The target is a bacterial AMP-binding enzyme C-terminal domain-containing protein.

Target sequence: MIISGGENIYCAELENAIAEHPWVREVAVIGRPDERWGQVPVAVVAVAPEGGLSLRELTGFLTGRLASFKLPKDLVVLPGLPRNAGGKVDKGVLRAQDEASAPAPA

Starting binder sequence: SNRARFRAYSRDRLLDELVVAASLLIGLEEIAARNRRRVARNRREHGRVSEAQREAERARMQRIQSERRDELLRFLAVRDLLRAQ

Predicted starting complex, target first:
């Protein structure tokens, strides 16, 4: 669960909606810390064919399917999502990768 | 300022930023509406609320409105940069 702007956002709801996109092979939604919002949802996807999906295109697909405050605020495309020993997507790795890509603190 | 931060962005990045700013503006309007409904429900279910709770409710709505103004400024800055290209 992500808390954004004081509202609850459930990752499974977003993941299920994003997985309906015909180019999405894998999806995971993580929370990114944000000073104003507390957290914002970030969609991490593997797509086929590579090079097809932009944030604009995903937003257009999700509009009308999800309330606007739930929409992902960034899209990260990977060749495949990292998995733990149990075969599940490892969101800890995804959060660490996202944190390492963050801009330097102001 | 907003323009300084976005000046180095490519057109594709600016377009994505515009979509994000627009979705945040709409999302803040949705959040404000949900908050108003929550406050009204609390008044019906609990009657009078404490002054501390009233102050917290006012502060939250004021912060939502301030964030809406900030996101509008971001949207306009990105839009203006796109038009200059």
């Amino acid at each position: 669960m992500i808390i954004s702007g004081g509202e609850n956002i459930y990752c499974a709801e977003l993941e299920n909606a994003i997985a309906e996109h015909p180019w999405v092979r894998e999806v995971a939604v993580i929370g990114r810390p944000d000073e104003r919002w507390g957290q914002v949802p970030v969609a991490v996807v593997a797509v086929a064919p590579e090079g097809g999906l932009s944030l604009r295109e995903l937003t257009g697909f999700l509009t009308g399917r999800l309330a606007s405050f739930k929409l992902p605020k960034d899209l990260v495309v990977l060749p495949g999502l990292p998995r733990n020993a149990g075969g599940k997507v490892d969101k800890g790795v995804l959060r660490a990768q996202d944190e390492a890509s963050a801009p330097a603190p102001a | 300022s907003n323009r300084a931060r976005f000046r180095a962005y490519s057109r594709d990045r600016l377009l994505d930023e515009l979509v994000v700013a627009a979705s945040l503006l709409i999302g803040l309007e949705e959040i404000a509406a949900r908050n108003r409904r929550r406050v009204a429900r609390n008044r019906r279910e609990h009657g009078r609320v404490s002054e501390a709770q009233r102050e917290a409710e006012r502060a939250r709505m004021q912060r939502i409105q301030s964030e809406r103004r900030d996101e509008l400024l971001r949207f306009l800055a990105v839009r203006d940069l796109l038009r200059a290209q």

All structures and binding changes described here are computational predictions, not experimental observations.

## Variant 1: V19N

In the starting design, V19 lies on the binder's second helix and packs against target R56 and T59. Replacing it with asparagine is predicted to be strongly deleterious. The variant has no reliable modelled placement on the target, perhaps because the starting interface has too little support elsewhere to spare this nonpolar contact. The starting design remains the current lead.

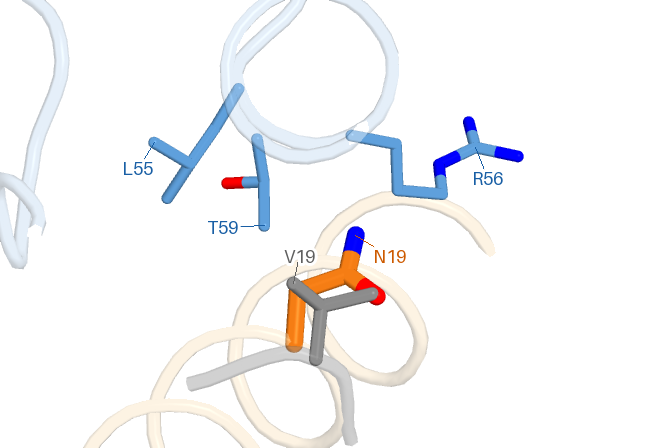
V19N is overlaid on the earlier design's pose, with the old side chain in gray, the new one in orange and target L55, R56 and T59 in blue. Throughout, dashed lines are the polar contacts of just the one model drawn; the text goes by what most predictions agree on, which may be fewer bonds.

## Variant 2: D12E and V20L

Both mutations fall on helix 2, where D12 forms a salt bridge with target R56 and V20 rests against target K73. Although each preserves the chemical character of its side chain, the pair is predicted to be strongly deleterious and is discarded. The binding geometry becomes uncertain, and neither mutation can be blamed individually.

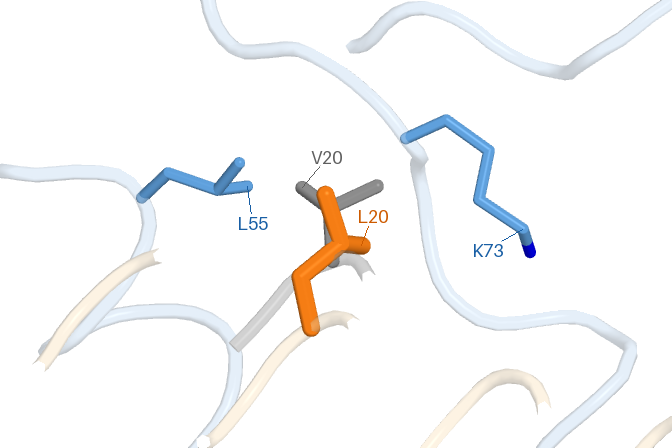
V20L is shown with target L55 and K73.

## Variant 3: L15V and E71Q

L15, on helix 2, touches target R56, while E71, on helix 3, pairs its charge with target R36. Shortening the first and removing the charge of the second is predicted to be highly deleterious, so the current lead stands. No dependable complex emerges; reduced packing, the missing charge or both could be responsible.

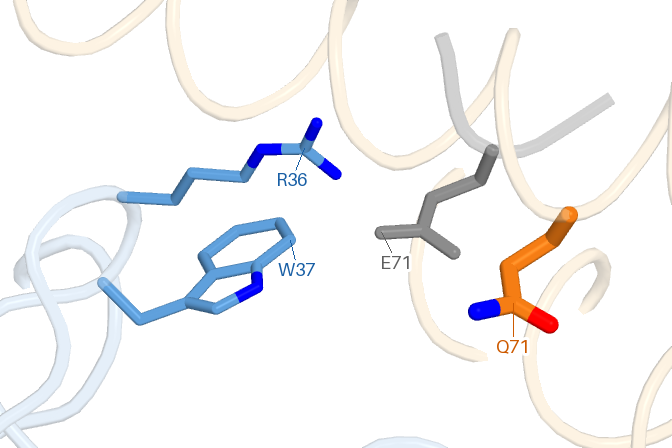
E71Q is shown with target R36 and W37.

## Variant 4: I31K

I31, on helix 2, nestles against target E7, W37 and F69. Lysine here is predicted to be severely deleterious and is rejected. The binder can no longer be placed with confidence. A likely reason is that the two aromatic rings suit a hydrophobic neighbor, and the nearby glutamate cannot repay the cost of taking a charged group out of water.

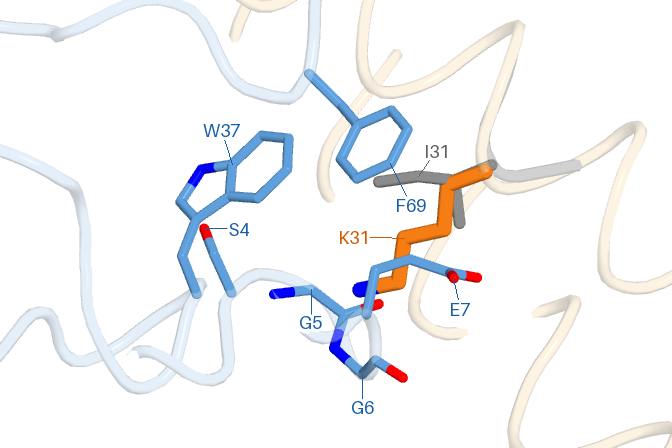
I31K is overlaid on the earlier design's pose among target S4, G5, G6, E7, W37 and F69.

## Variant 5: V20A and R60M

V20 contacts target K73, and R60, on helix 3, makes a salt bridge to target E7 and a hydrogen bond to the backbone of target G5. The double mutation is predicted to be strongly deleterious, leaving the current lead unchanged. No trustworthy bound structure results. Methionine can make neither of arginine's polar interactions, but the smaller side chain at position 20 may also contribute.

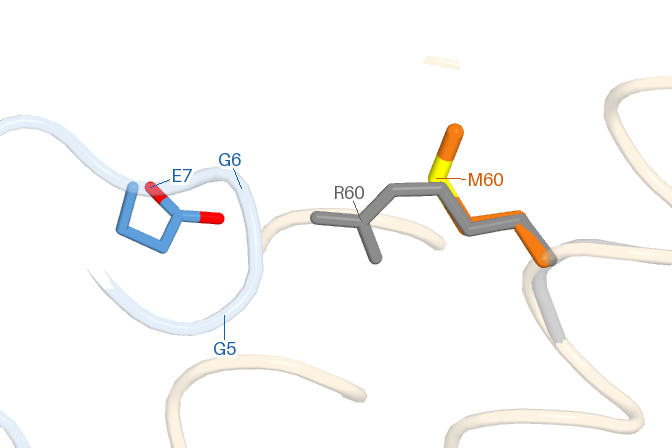
R60M is overlaid on the earlier design's pose beside target G5, G6 and E7.

## Variant 6: E67M and D70E

E67 and D70, both on helix 3, only graze target R36. Together, their mutations are predicted to be strongly beneficial, and this variant becomes the current lead.

M67 now packs against target W37, while E70 lies along target R36 and forms a salt bridge with it. Binder E71 loses its own bridge to that arginine. Methionine plausibly offers the indole ring a nonpolar surface, and glutamate reaches one methylene farther than aspartate, although their contributions cannot be separated.

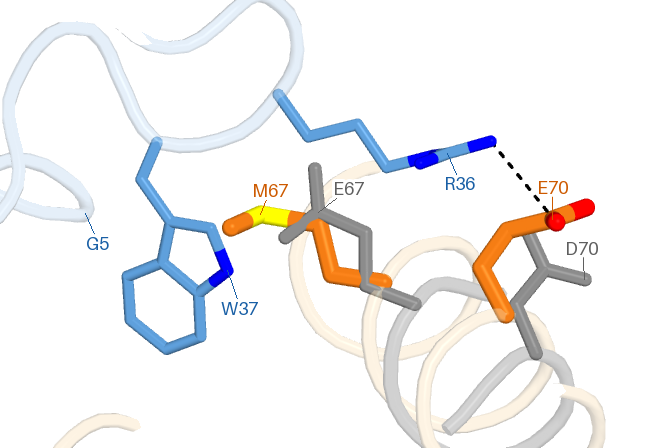
E67M and D70E are shown with target G5, R36 and W37.

## Variant 7: V20L and G27D

On helix 2, V20 sits against target K73, and G27 makes only slight contact with target S68 and F69. Enlarging both residues is predicted to be highly deleterious, and neither change is kept. The binder's placement is again unreliable. Aspartate may crowd a close approach that glycine permits, but this pair does not isolate that effect.

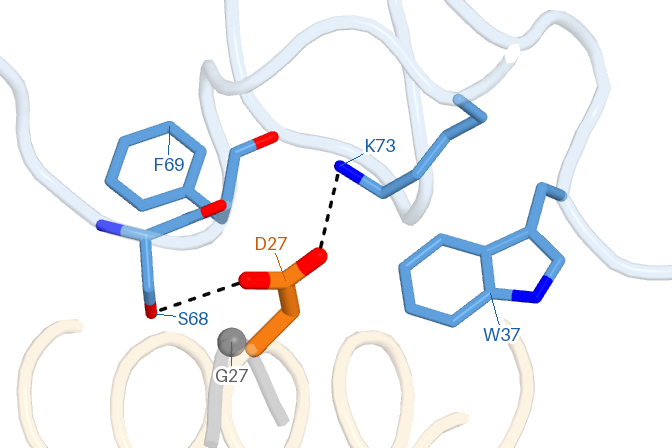
G27D is shown with target W37, S68, F69 and K73.

## Variant 8: L24D and R34I

Also on helix 2, L24 packs against target W37 and K73, while R34 touches target F69 and forms a salt bridge with target E7. This combination is predicted to be beneficial and is carried into the current lead.

D24 keeps both neighbors and adds a salt bridge to target K73. I34 retains only the contact with target F69. Elsewhere, binder M67 gains contact with target R36, and binder E71 recovers its bridge to it. These gains appear to outweigh the lost charge pair.

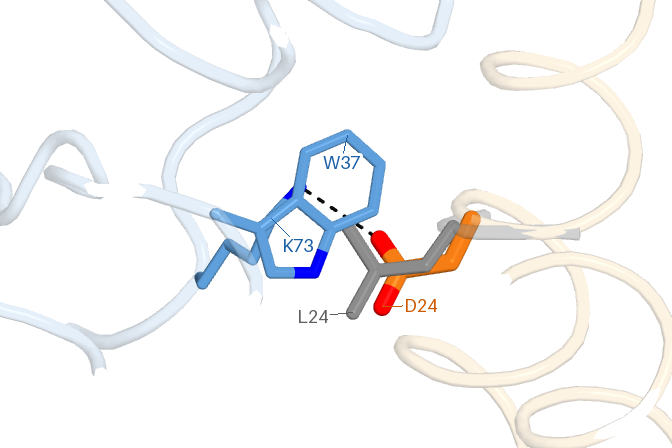
L24D is shown with target W37 and K73.

## Variant 9: D12A

In the current lead, D12 engages target R56 through a salt bridge and a backbone hydrogen bond. Truncation to alanine is predicted to be neutral and is not adopted. The hydrogen bond survives, but the bridge disappears, as does the packing of binder D16 against the same arginine. The charge at position 12 therefore seems dispensable here.

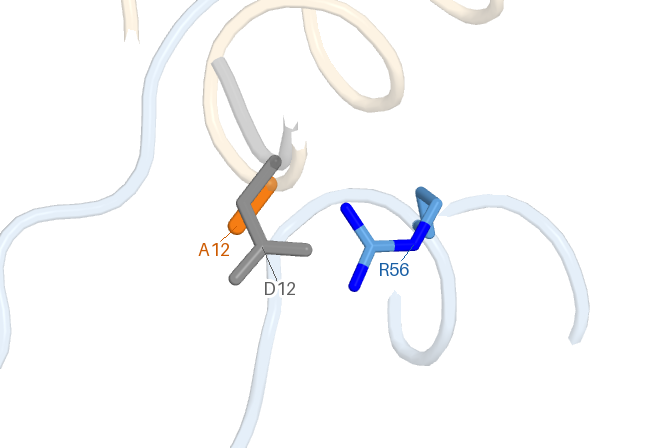
D12A is shown with target R56.

## Variant 10: D24N

D24 contacts target W37 and forms a salt bridge with target K73. Its uncharged counterpart, asparagine, is predicted to be neutral in effect, so aspartate stays. N24 touches both residues without the bridge, suggesting that this charge pair alone does not explain the gain in variant 8.

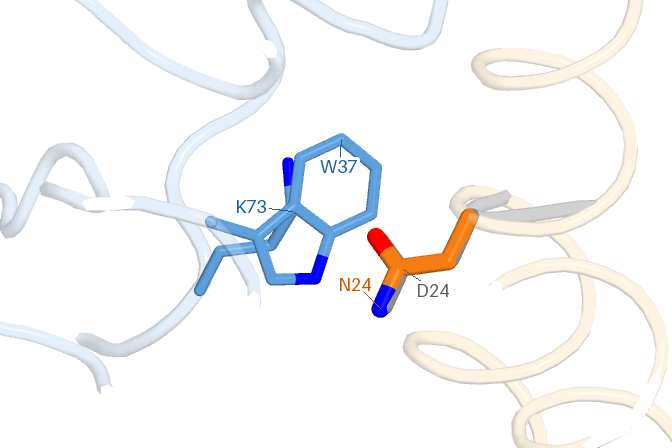
D24N is shown with target W37 and K73.

## Variant 11: I34M

I34 leans on target F69. A change to methionine is predicted to be neutral, and the current lead keeps isoleucine. The longer side chain reaches target E7 as well as F69, but the added contact apparently contributes little.

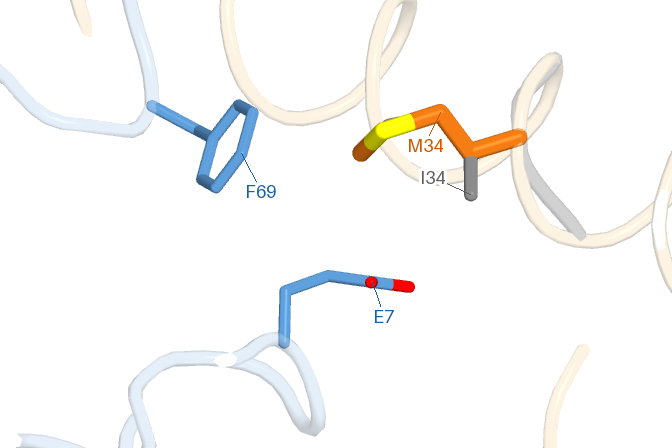
I34M is shown with target E7 and F69.

## Variant 12: D12W and E30W

D12 pairs with target R56. Farther along helix 2, E30 fits against target A67, S68 and F69 and hydrogen bonds to the backbone of the last two. Tryptophan at both positions is predicted to be strongly deleterious and is rejected.

W12 keeps a backbone hydrogen bond to target R56 but trades the salt bridge for packing. W30 touches only target F69 and loses both hydrogen bonds. That loss is a plausible cause, since an indole cannot replace a carboxylate as an acceptor for backbone NH groups, though W12 may share the cost.

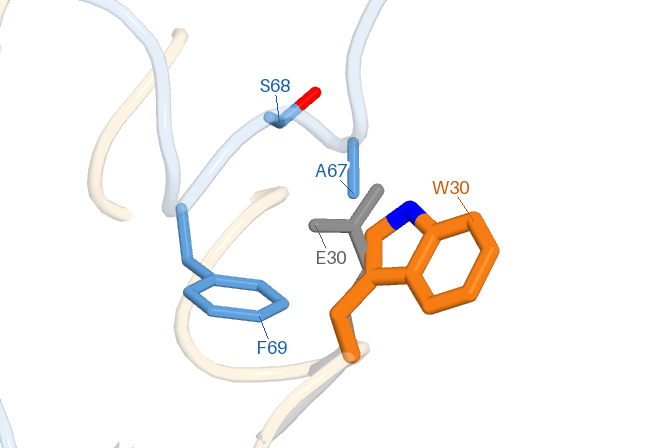
E30W is shown with target A67, S68 and F69.

## Variant 13: S23N and R68Y

S23, on helix 2, brushes target T59, S68 and L71, whereas R68, on helix 3, has no persistent partner on the target. The pair of mutations is predicted to be neutral and is set aside. N23 packs against target L71, but binder V19 loses contact with target T59, possibly an even exchange. Binder Y68 remains unengaged.

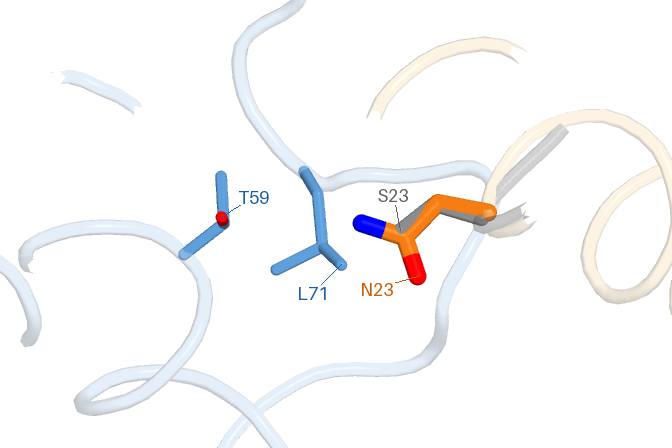
S23N is shown with target T59 and L71.

## Variant 14: L15E and S23N

Here mutation of the lightly engaged S23 accompanies a change at L15, which rests on target R56. The result is again predicted to be neutral, and the current lead holds. E15 preserves the packing and adds a salt bridge, while N23 gains target L71 and binder V19 loses target T59 as before. A surface salt bridge may add little because water already solvates both charges well.

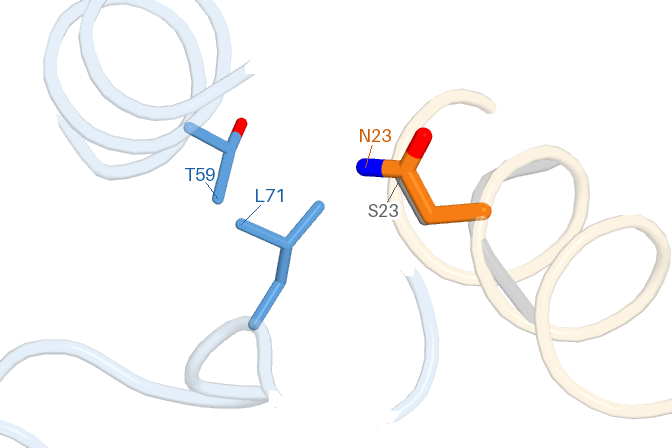
S23N is shown in this variant beside target T59 and L71.

## Variant 15: E29Q and R63Q

Neither E29 on helix 2 nor R63 on helix 3 makes lasting contact with the target. Converting both to glutamine is predicted to be neutral, and neither change is retained. The glutamines are equally uninvolved, which probably explains the result.

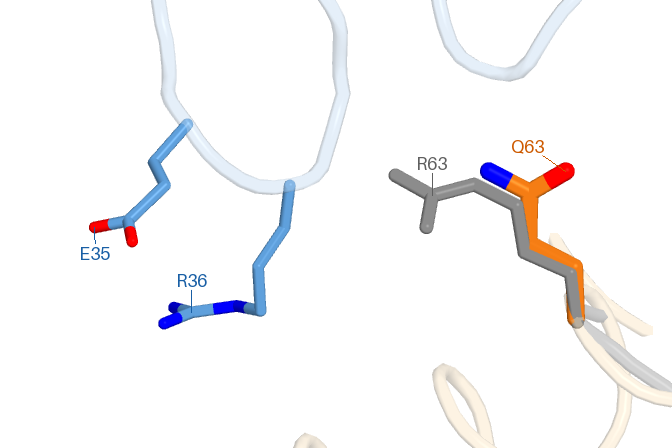
R63Q is shown with target E35 and R36.

## Variant 16: V20L and R63Q

In the current lead, V20 touches target L55 and K73, while R63 has no consistent target contact. These mutations are predicted to be neutral and are not carried forward. L20 keeps both neighbors, although binder D16 loses its contact with target L55 and its hydrogen bond to the target R56 backbone, and binder E70 loses its bridge to target R36.

Leucine thus seems tolerable in this background. That points toward G27D as the problem in variant 7, with the caveat that the lead has since changed.

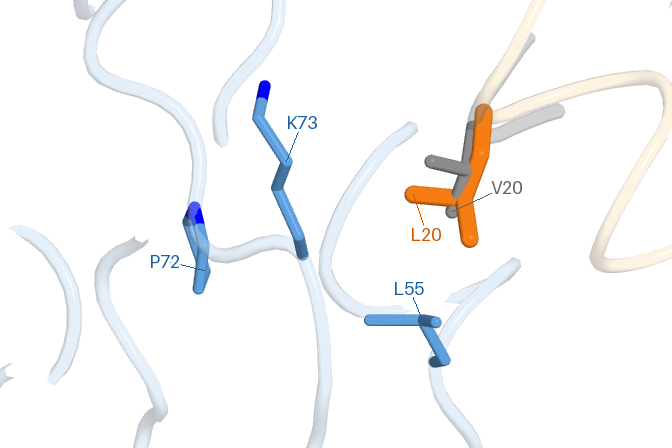
V20L is shown with target L55, P72 and K73.

## Variant 17: R74D

R74, on helix 3, places its positive charge close to that of target R36. Reversing the binder's charge is predicted to be beneficial, and the variant becomes the current lead. D74 forms a salt bridge with target R36, and binder E71 gains a hydrogen bond to target W37. This single mutation probably helps by removing a repulsion and creating an attraction at once.

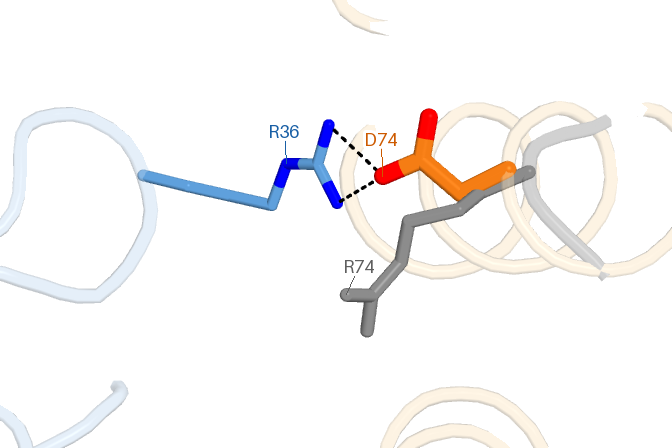
R74D is shown with target R36.

## Variant 18: L15H and E30W

L15 contacts target R56, and E30 lies against target A67, S68 and F69, making its two hydrogen bonds to the backbone. This variant is predicted to be deleterious and is dropped. H15 still touches target R56, though binder D16 stops packing there. W30 contacts target A67 and F69 without the hydrogen bonds. Both variants containing E30W lose these bonds and fare worse, which implicates the mutation without isolating it.

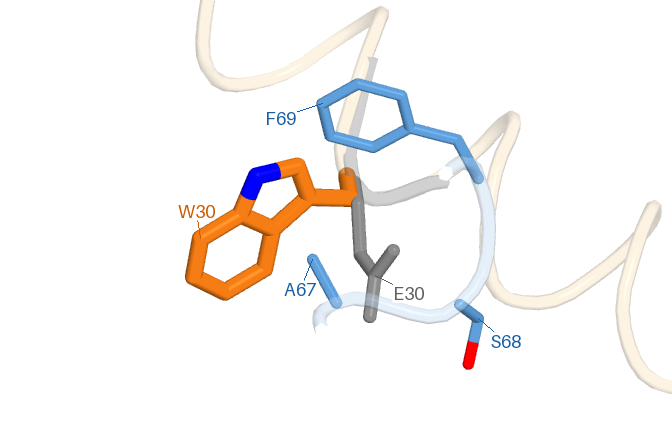
E30W is shown in this variant beside target A67, S68 and F69.

## Variant 19: V19S and R38I

V19 packs against target R56 and T59, and R38, also on helix 2, forms a salt bridge with target E7. Mutating both is predicted to be neutral, so the current lead is retained. S19 only skims its two neighbors, and I38 has no stable target contact. The contacts do not explain this tolerance, though the reinforced interface may absorb a polar residue at position 19 better than the starting one does.

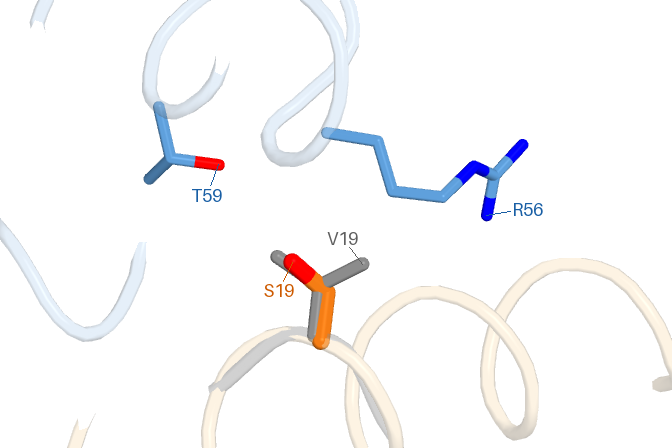
V19S is shown with target R56 and T59.

## The final design

The best design overall is variant 17, which carries L24D, R34I, E67M, D70E and R74D. Together these mutations are predicted to be strongly beneficial relative to the start, and the interface is modelled with confidence.

Final binder sequence: SNRARFRAYSRDRLLDELVVAASDLIGLEEIAAINRRRVARNRREHGRVSEAQREAERARMQRIQSMRREELLDFLAVRDLLRAQ

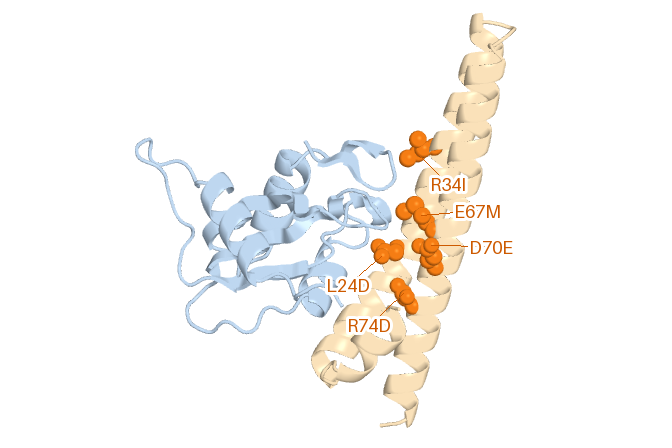
The whole final complex is shown with the target in pale blue, the binder in pale orange and the side chains that differ from the start as orange spheres.

## What the target wants from a binder

The predictions favor acidic side chains around target R36, supplied by binder E70, E71 and D74, with nonpolar M67 against target R36 and W37. On helix 2, they favor hydrophobic residues facing target W37 and F69, namely binder I31 flanked by L28 and by isoleucine or methionine at 34. Two polar anchors appear worth keeping, although each is changed only alongside another mutation: binder E30 at the backbone of target S68 and F69, and binder R60 at target G5 and E7.

Binder D16, never varied, holds target L55 and R56. Nearby positions are more permissive in the improved designs: 12 accepts alanine, 15 glutamate, 19 serine and 20 leucine, while 24 takes aspartate or asparagine beside target K73.

The predictions argue against a positive charge at binder position 31 or 74 and, less directly, against tryptophan at 30 or aspartate in place of G27. Asparagine at 19 and the pairs D12E with V20L and L15V with E71Q are strongly disfavored in the starting design, so tolerance seen in an improved interface should not be assumed in a less developed one.